# Mutations in a minibinder against a Schleiferiaceae periplasmic binding fold protein

A surface that mixes hydrocarbon with charge poses a chemical problem: a binder must cover the nonpolar groups without stranding the polar ones. On this type 1 periplasmic binding fold superfamily protein from Schleiferiaceae, the site spans a helix, several strands and loops, with leucines and valines lying among charged residues.

Target sequence: MSYSAKLLLAISLTILLSNACKKEKPEVPKENELITTLEFLLKNSENPADSVVLRFFDLDGMGGIPPQVSQVGEIKANQAYRGSLNLWDETQTPPGNVNVEILATAKDHQFFYIPEEIEAQFIYKDFDPNGKPLGLLVDVITGNPSSGSLRIVLRHYPDKNAPDVAQGNIENAGGSTDIEAVFPIEIKP

Starting binder, 67 residues: MKVKDAIYAFKDLLGRVPTVEEIEDYLDENDGKIETKDGNIVTVDDLMLEELKFIAKQYKEMKERMQ

Modelled complex:
Amino acid sequence: MSYSAKLLLAISLTILLSNACKKEKPEVPKENELITTLEFLLKNSENPADSVVLRFFDLDGMGGIPPQVSQVGEIKANQAYRGSLNLWDETQTPPGNVNVEILATAKDHQFFYIPEEIEAQFIYKDFDPNGKPLGLLVDVITGNPSSGSLRIVLRHYPDKNAPDVAQGNIENAGGSTDIEAVFPIEIKP
Amino acid sequence: MKVKDAIYAFKDLLGRVPTVEEIEDYLDENDGKIETKDGNIVTVDDLMLEELKFIAKQYKEMKERMQ
Repeated sequence: MSYSAKLLLAISLTILLSNACKKEKPEVPKENELITTLEFLLKNSENPADSVVLRFFDLDGMGGIPPQVSQVGEIKANQAYRGSLNLWDETQTPPGNVNVEILATAKDHQFFYIPEEIEAQFIYKDFDPNGKPLGLLVDVITGNPSSGSLRIVLRHYPDKNAPDVAQGNIENAGGSTDIEAVFPIEIKP
Repeated sequence: MKVKDAIYAFKDLLGRVPTVEEIEDYLDENDGKIETKDGNIVTVDDLMLEELKFIAKQYKEMKERMQ
């Protein structure tokens, strides 16, 4: 589905579906959300015109095209930002926004925000119908100036009751990864 | 039927994600049913209605928060 258009259908990584499934305890071949693009928008809570967009694009299955990452705006130290994710399937015309599918399956999904060498805290602001985190919305509280990376991972079928998973720690989450985006980050004075 | 089929049926009908009020009004006028683009009929039971309203409410909150 994702590649056939000469790179318009490039992302073939995943699958939809299915419910012609038989009754099988462990596996339900799932639907898959084909996600080529993750955009993370930050708006300063006290000055929404101060915004940052981080964009990750990966046409997996395109024969070695590396992911593209970009940033518009600057992340500043000692600020509070309201953050949101938009997920897209850009193999479709027009591009499909995947957020609705994630919301429709919110109990089966969680985003993890994993800083490395940057001073930032991520606080979940949206939750599934069981009150466990989803992570399309987070607040981001930056500390001192620092440079490193942010990894944003979407897990499919995480165990949200496992230790520390509902607090945002991916170690015990399990499940499979739907998308993993890594951004170089500088938190500026 | 899955809530996913219903939410996409509303999205196809309206060209956007529905509001809670639009879901409620449409289903009241259509005997609790909505037709998908492929012609299948989804009957929205009480559980699915709550799931649809959850999606609509969360989507609206996301948009408002990020204005």

Nothing here is measured; every structure and outcome is a computed prediction.

Binder helix 1 meets V100, E101 and A104 on the target helix. Binder helix 3 runs from target L103 and the loop around P129 to the strands bearing S84 and L137. Each mutant is made from and compared with the template, the best design so far. Mutated positions always belong to the binder.

## M to F at position 66

Predicted affinity falls sharply. Near the end of helix 3, F66 touches the same target residues as methionine (L41, K43, R82, G83 and S84) and keeps the backbone hydrogen bond to K43. Binder Y8 loses its packing against target E101. These contacts hardly explain so large a drop, although a rigid ring may suit this partly polar surface poorly.

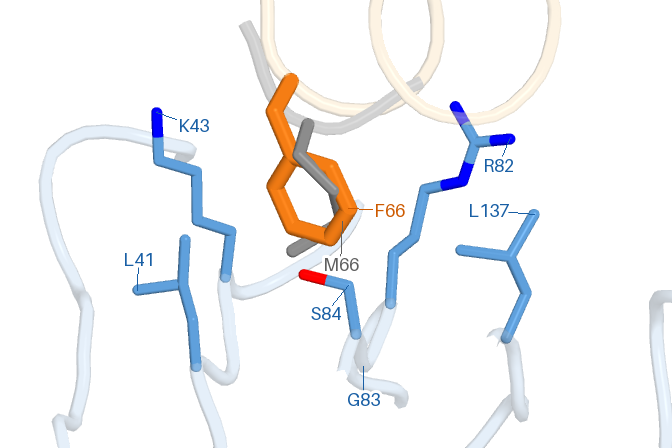
M to F at position 66 beside target L41, K43, R82 and S84, with the old side chain gray, the new one orange and target residues blue. Here and below, any dashes link polar atoms that lie close in one sampled model; the text counts only contacts that most of the models share.

## Y to L at position 8

Predicted binding is essentially unchanged. In helix 1, leucine still rests against target E101 but cannot make tyrosine's hydrogen bond to it, and binder K4 loses its salt bridge to the same glutamate. These polar contacts appear dispensable, perhaps because water competes for them. The template keeps Y8.

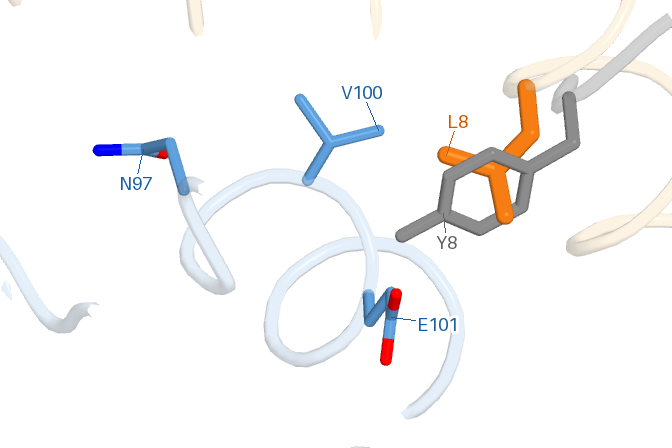
Y to L at position 8, with target N97, V100 and E101.

## Y to F at position 59 and R to V at position 65

This mutant is far less likely to bind, by the model. Both positions lie in helix 3. In the template, Y59 covers target V100 and L103. R65 lies against target R82, K125 and L137, hydrogen-bonds to the backbone of G83 and V138, and pairs with D139. The mutant cannot be placed reliably, so its contacts are unknown, and this pair alone cannot show which mutation is responsible.

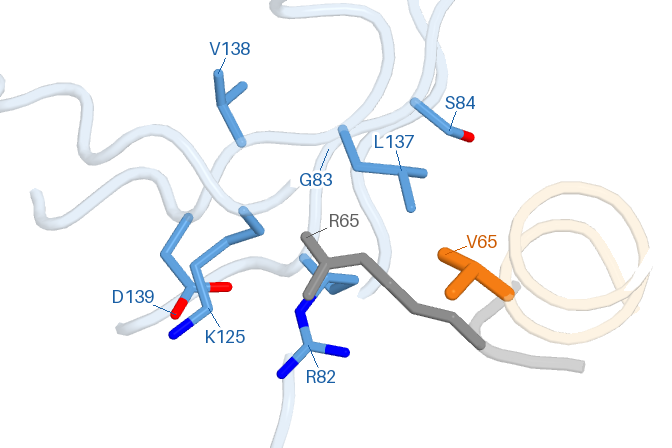
R to V at position 65, with target R82, K125, L137, V138 and D139.

## R to Q at position 65

Predicted binding is greatly reduced. The binder shifts, and glutamine settles against target R82 and S84, hydrogen-bonding with K43 and the R82 backbone. The like-charge pairing with R82 is gone, but so are the D139 salt bridge and the contacts with K125, L137 and V138. The shorter side chain probably cannot span this patch.

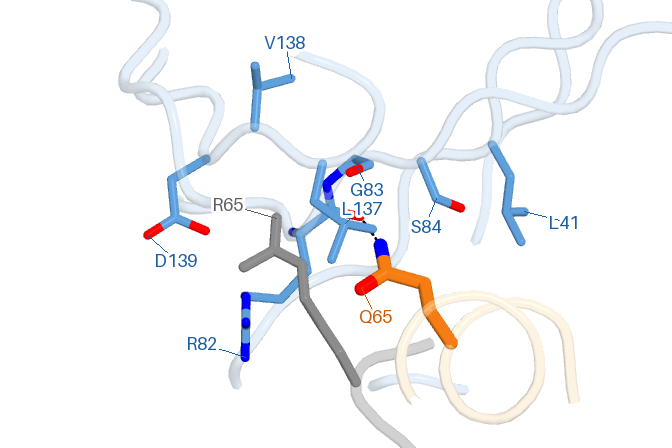
R to Q at position 65, with target R82, S84, L137 and D139.

## Y to F at position 59

Predicted affinity holds about level. Phenylalanine covers target V100 and L103 as tyrosine does, so the ring seems sufficient without its hydroxyl. This points to valine at 65 as the likely cause of the earlier double mutant's decline. Y59 stays.

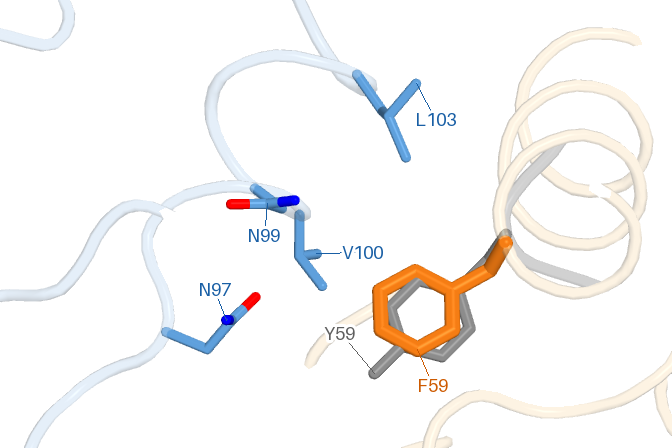
Y to F at position 59, with target N97, N99, V100 and L103.

## Y to I at position 8 and R to T at position 65

The pair lowers predicted affinity steeply. I8 touches target E101 without a hydrogen bond, T65 retains only target L137, and the binder moves. A salt bridge forms between binder E51 and target K107, while that between binder K4 and target E101 breaks. Since position 8 tolerates leucine, the short threonine is the likelier cause, though neither mutation is tested alone.

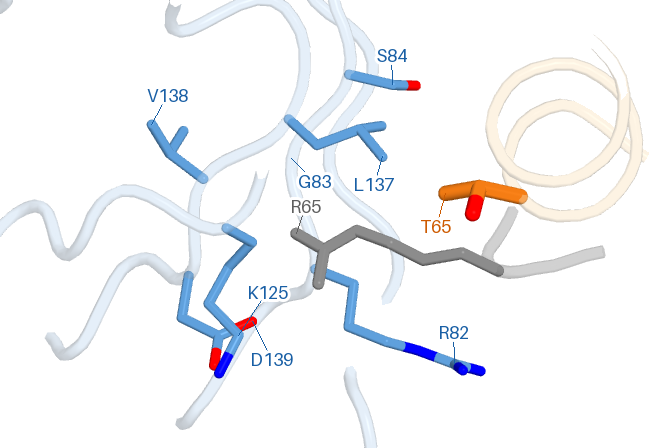
R to T at position 65, with target R82, K125, L137 and D139.

## L to E at position 47

Predicted binding is improved, and E47 enters the template. Neither leucine nor glutamate at this helix 3 position has a lasting contact with the target. Elsewhere, binder M62 gains target N99, and binder M66 stops packing against target K43, R82 and G83. The contacts offer no clear explanation; an indirect effect on the binder's helix or surface charge is possible.

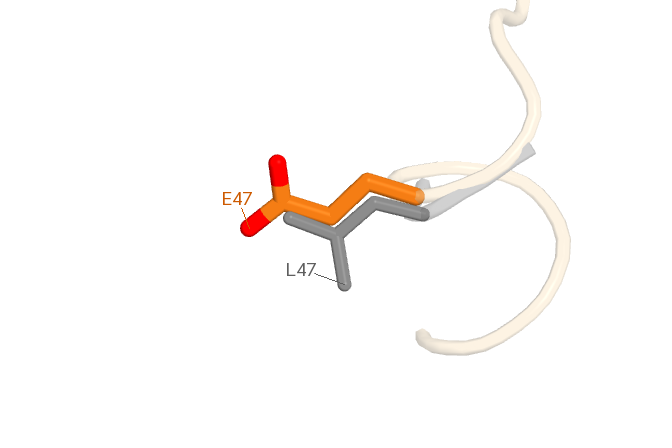
L to E at position 47, with no target residue near enough to draw.

## I to V at position 7

The model finds this mutant about as likely to bind as the template. The smaller helix 1 side chain trades target V100 for A104, while binder V17 takes up contact with V100. Helix 3 loses some packing, so gains and losses may cancel. I7 is retained.

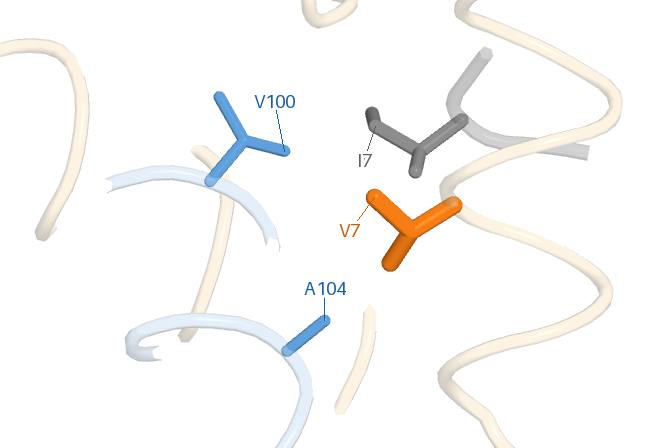
I to V at position 7, with target V100 and A104.

## I to L at position 55 and M to L at position 66

A large fall in predicted affinity follows. In helix 3, L55 covers target L103 and A104 just as isoleucine does. L66 keeps only target N86, losing L41, S84 and the backbone hydrogen bond to K43. Branched leucine may fit less well than unbranched methionine, but contacts also change elsewhere and the two effects cannot be separated.

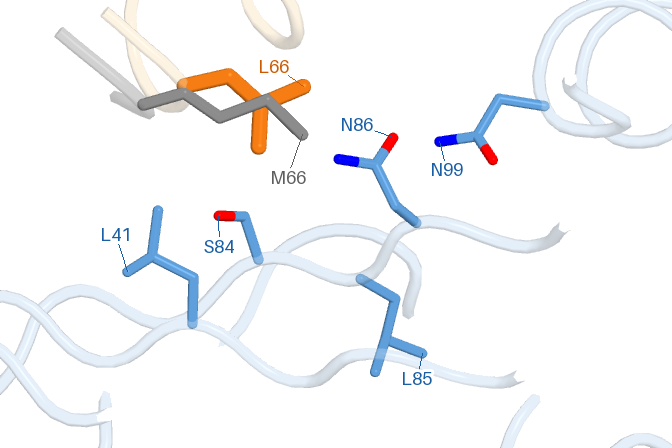
M to L at position 66, with target L41, S84 and N86.

## M to Y at position 62 and R to E at position 65

Predicted binding is much reduced. The binder shifts, and Y62, in helix 3, leaves target L137 and hydrogen-bonds to N86, N99 and the L85 backbone. E65 forms a salt bridge with target R82 and keeps L137, but loses K125, V138 and D139. The new polar bonds apparently cannot repay what is lost, and either mutation could be responsible.

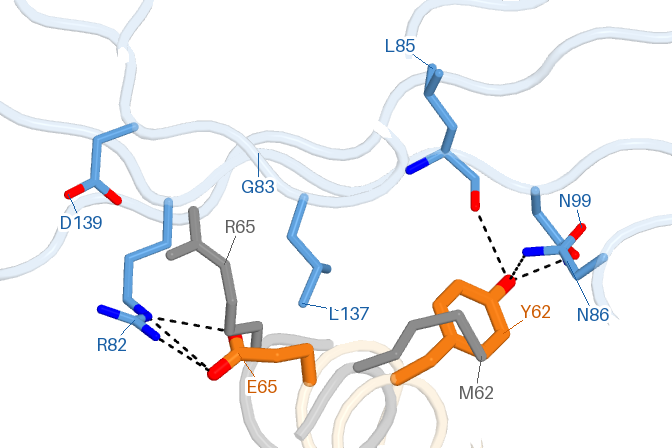
M to Y at position 62 and R to E at position 65, with target R82, N86, N99 and L137.

## M to Q at position 66

This mutant is more likely to bind, by the model, and becomes the template. Glutamine keeps the packing against target L41 and hydrogen-bonds to S84, which methionine only touches, although the N86 contact and the K43 backbone bond lapse. Being unbranched and polar at its tip, it plausibly matches this surface better than phenylalanine or leucine.

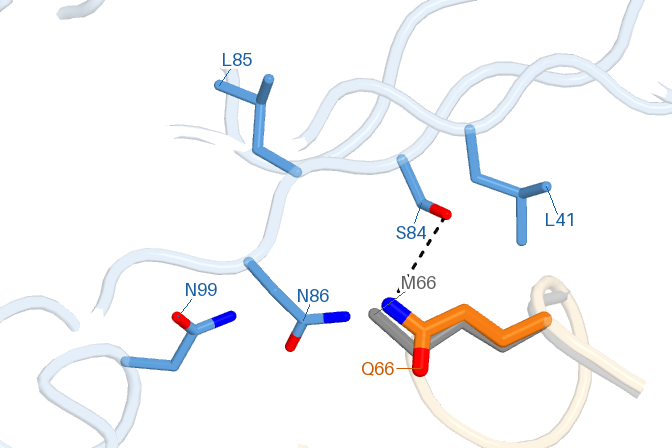
M to Q at position 66, with target L41, S84, L85 and N86.

## I to W at position 7

Predicted affinity falls, and I7 remains. Tryptophan touches target V100 as isoleucine does, gaining no partner for its bulk. Binder Q58 and Y59 gain hydrogen bonds to target D126 and N97, respectively, but binder Q67 loses its backbone bond to target K43. The large ring may disturb how the binder sits.

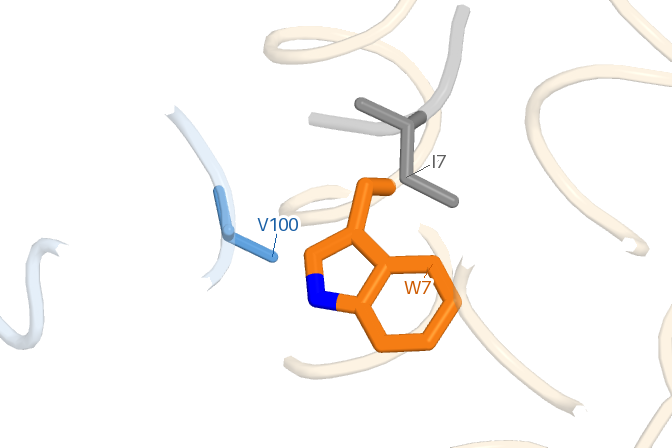
I to W at position 7, with target V100.

## M to I at position 62 and R to W at position 65

Together these raise predicted affinity, and both join the template. I62 exchanges polar target N99 for L103 and L136 while keeping L137. W65 gives up the D139 salt bridge and V138 hydrogen bond but lies across target R82, G83, K125, L137 and V138, with no positive charge to oppose R82. Binder Q66 adds a hydrogen bond to target N86. Broad coverage, shared by arginine and tryptophan, seems to matter more than charge, though neither mutation can be credited alone.

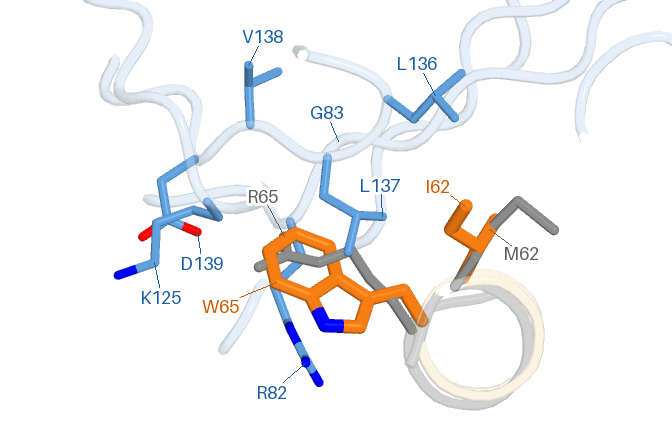
M to I at position 62 and R to W at position 65, with target R82, K125, L136, L137 and V138.

## V to I at position 3

No real change in predicted binding results. Both side chains merely graze target A104 from the start of helix 1, so the extra carbon probably has little to cover. V3 is kept.

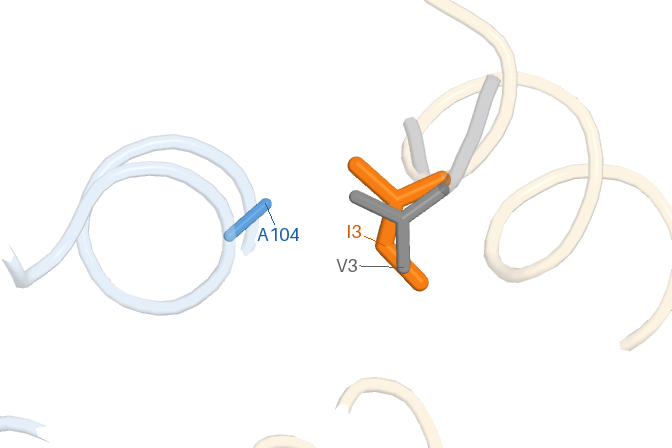
V to I at position 3, with target A104.

## I to V at position 62

Predicted affinity stays about the same. Valine loses target L103 but holds L136 and L137, suggesting that these two leucines are sufficient partners. The template keeps I62.

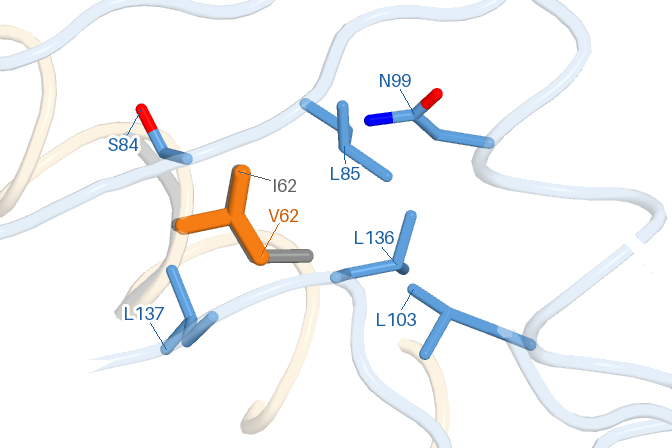
I to V at position 62, with target L103, L136 and L137.

## The final design and the site's preferences

The best design carries E47, I62, W65 and Q66. It has a confidently modelled interface and is predicted to be far more likely to bind than the starting design.

Final sequence: MKVKDAIYAFKDLLGRVPTVEEIEDYLDENDGKIETKDGNIVTVDDEMLEELKFIAKQYKEIKEWQQ

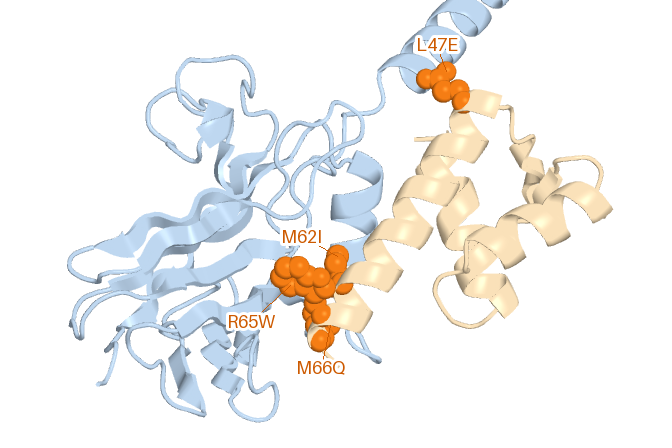
The final complex, with the target pale blue, the binder pale orange and side chains that differ from the start as orange spheres.

Helix 3 carries most of the interface. The predictions favor a large side chain at 65 that reaches across target R82, K125, L137 and V138, ideally tryptophan paired with isoleucine or valine at 62 against target L136 and L137. At 66 they favor glutamine, which covers target L41 and hydrogen-bonds to S84 and N86. Binder I55 and a tyrosine or phenylalanine at 59 supply nonpolar packing on the target helix, while binder F54, never varied, covers the adjoining loops. Glutamate is preferred to leucine at 47, away from the interface.

Helix 1 is more permissive, accepting valine or isoleucine at 3 and 7, and tyrosine or leucine at 8. The predictions argue against tryptophan at 7, phenylalanine at 66 and shorter side chains at 65 and, on evidence from double mutants only, against leucine at 66 and tyrosine at 62.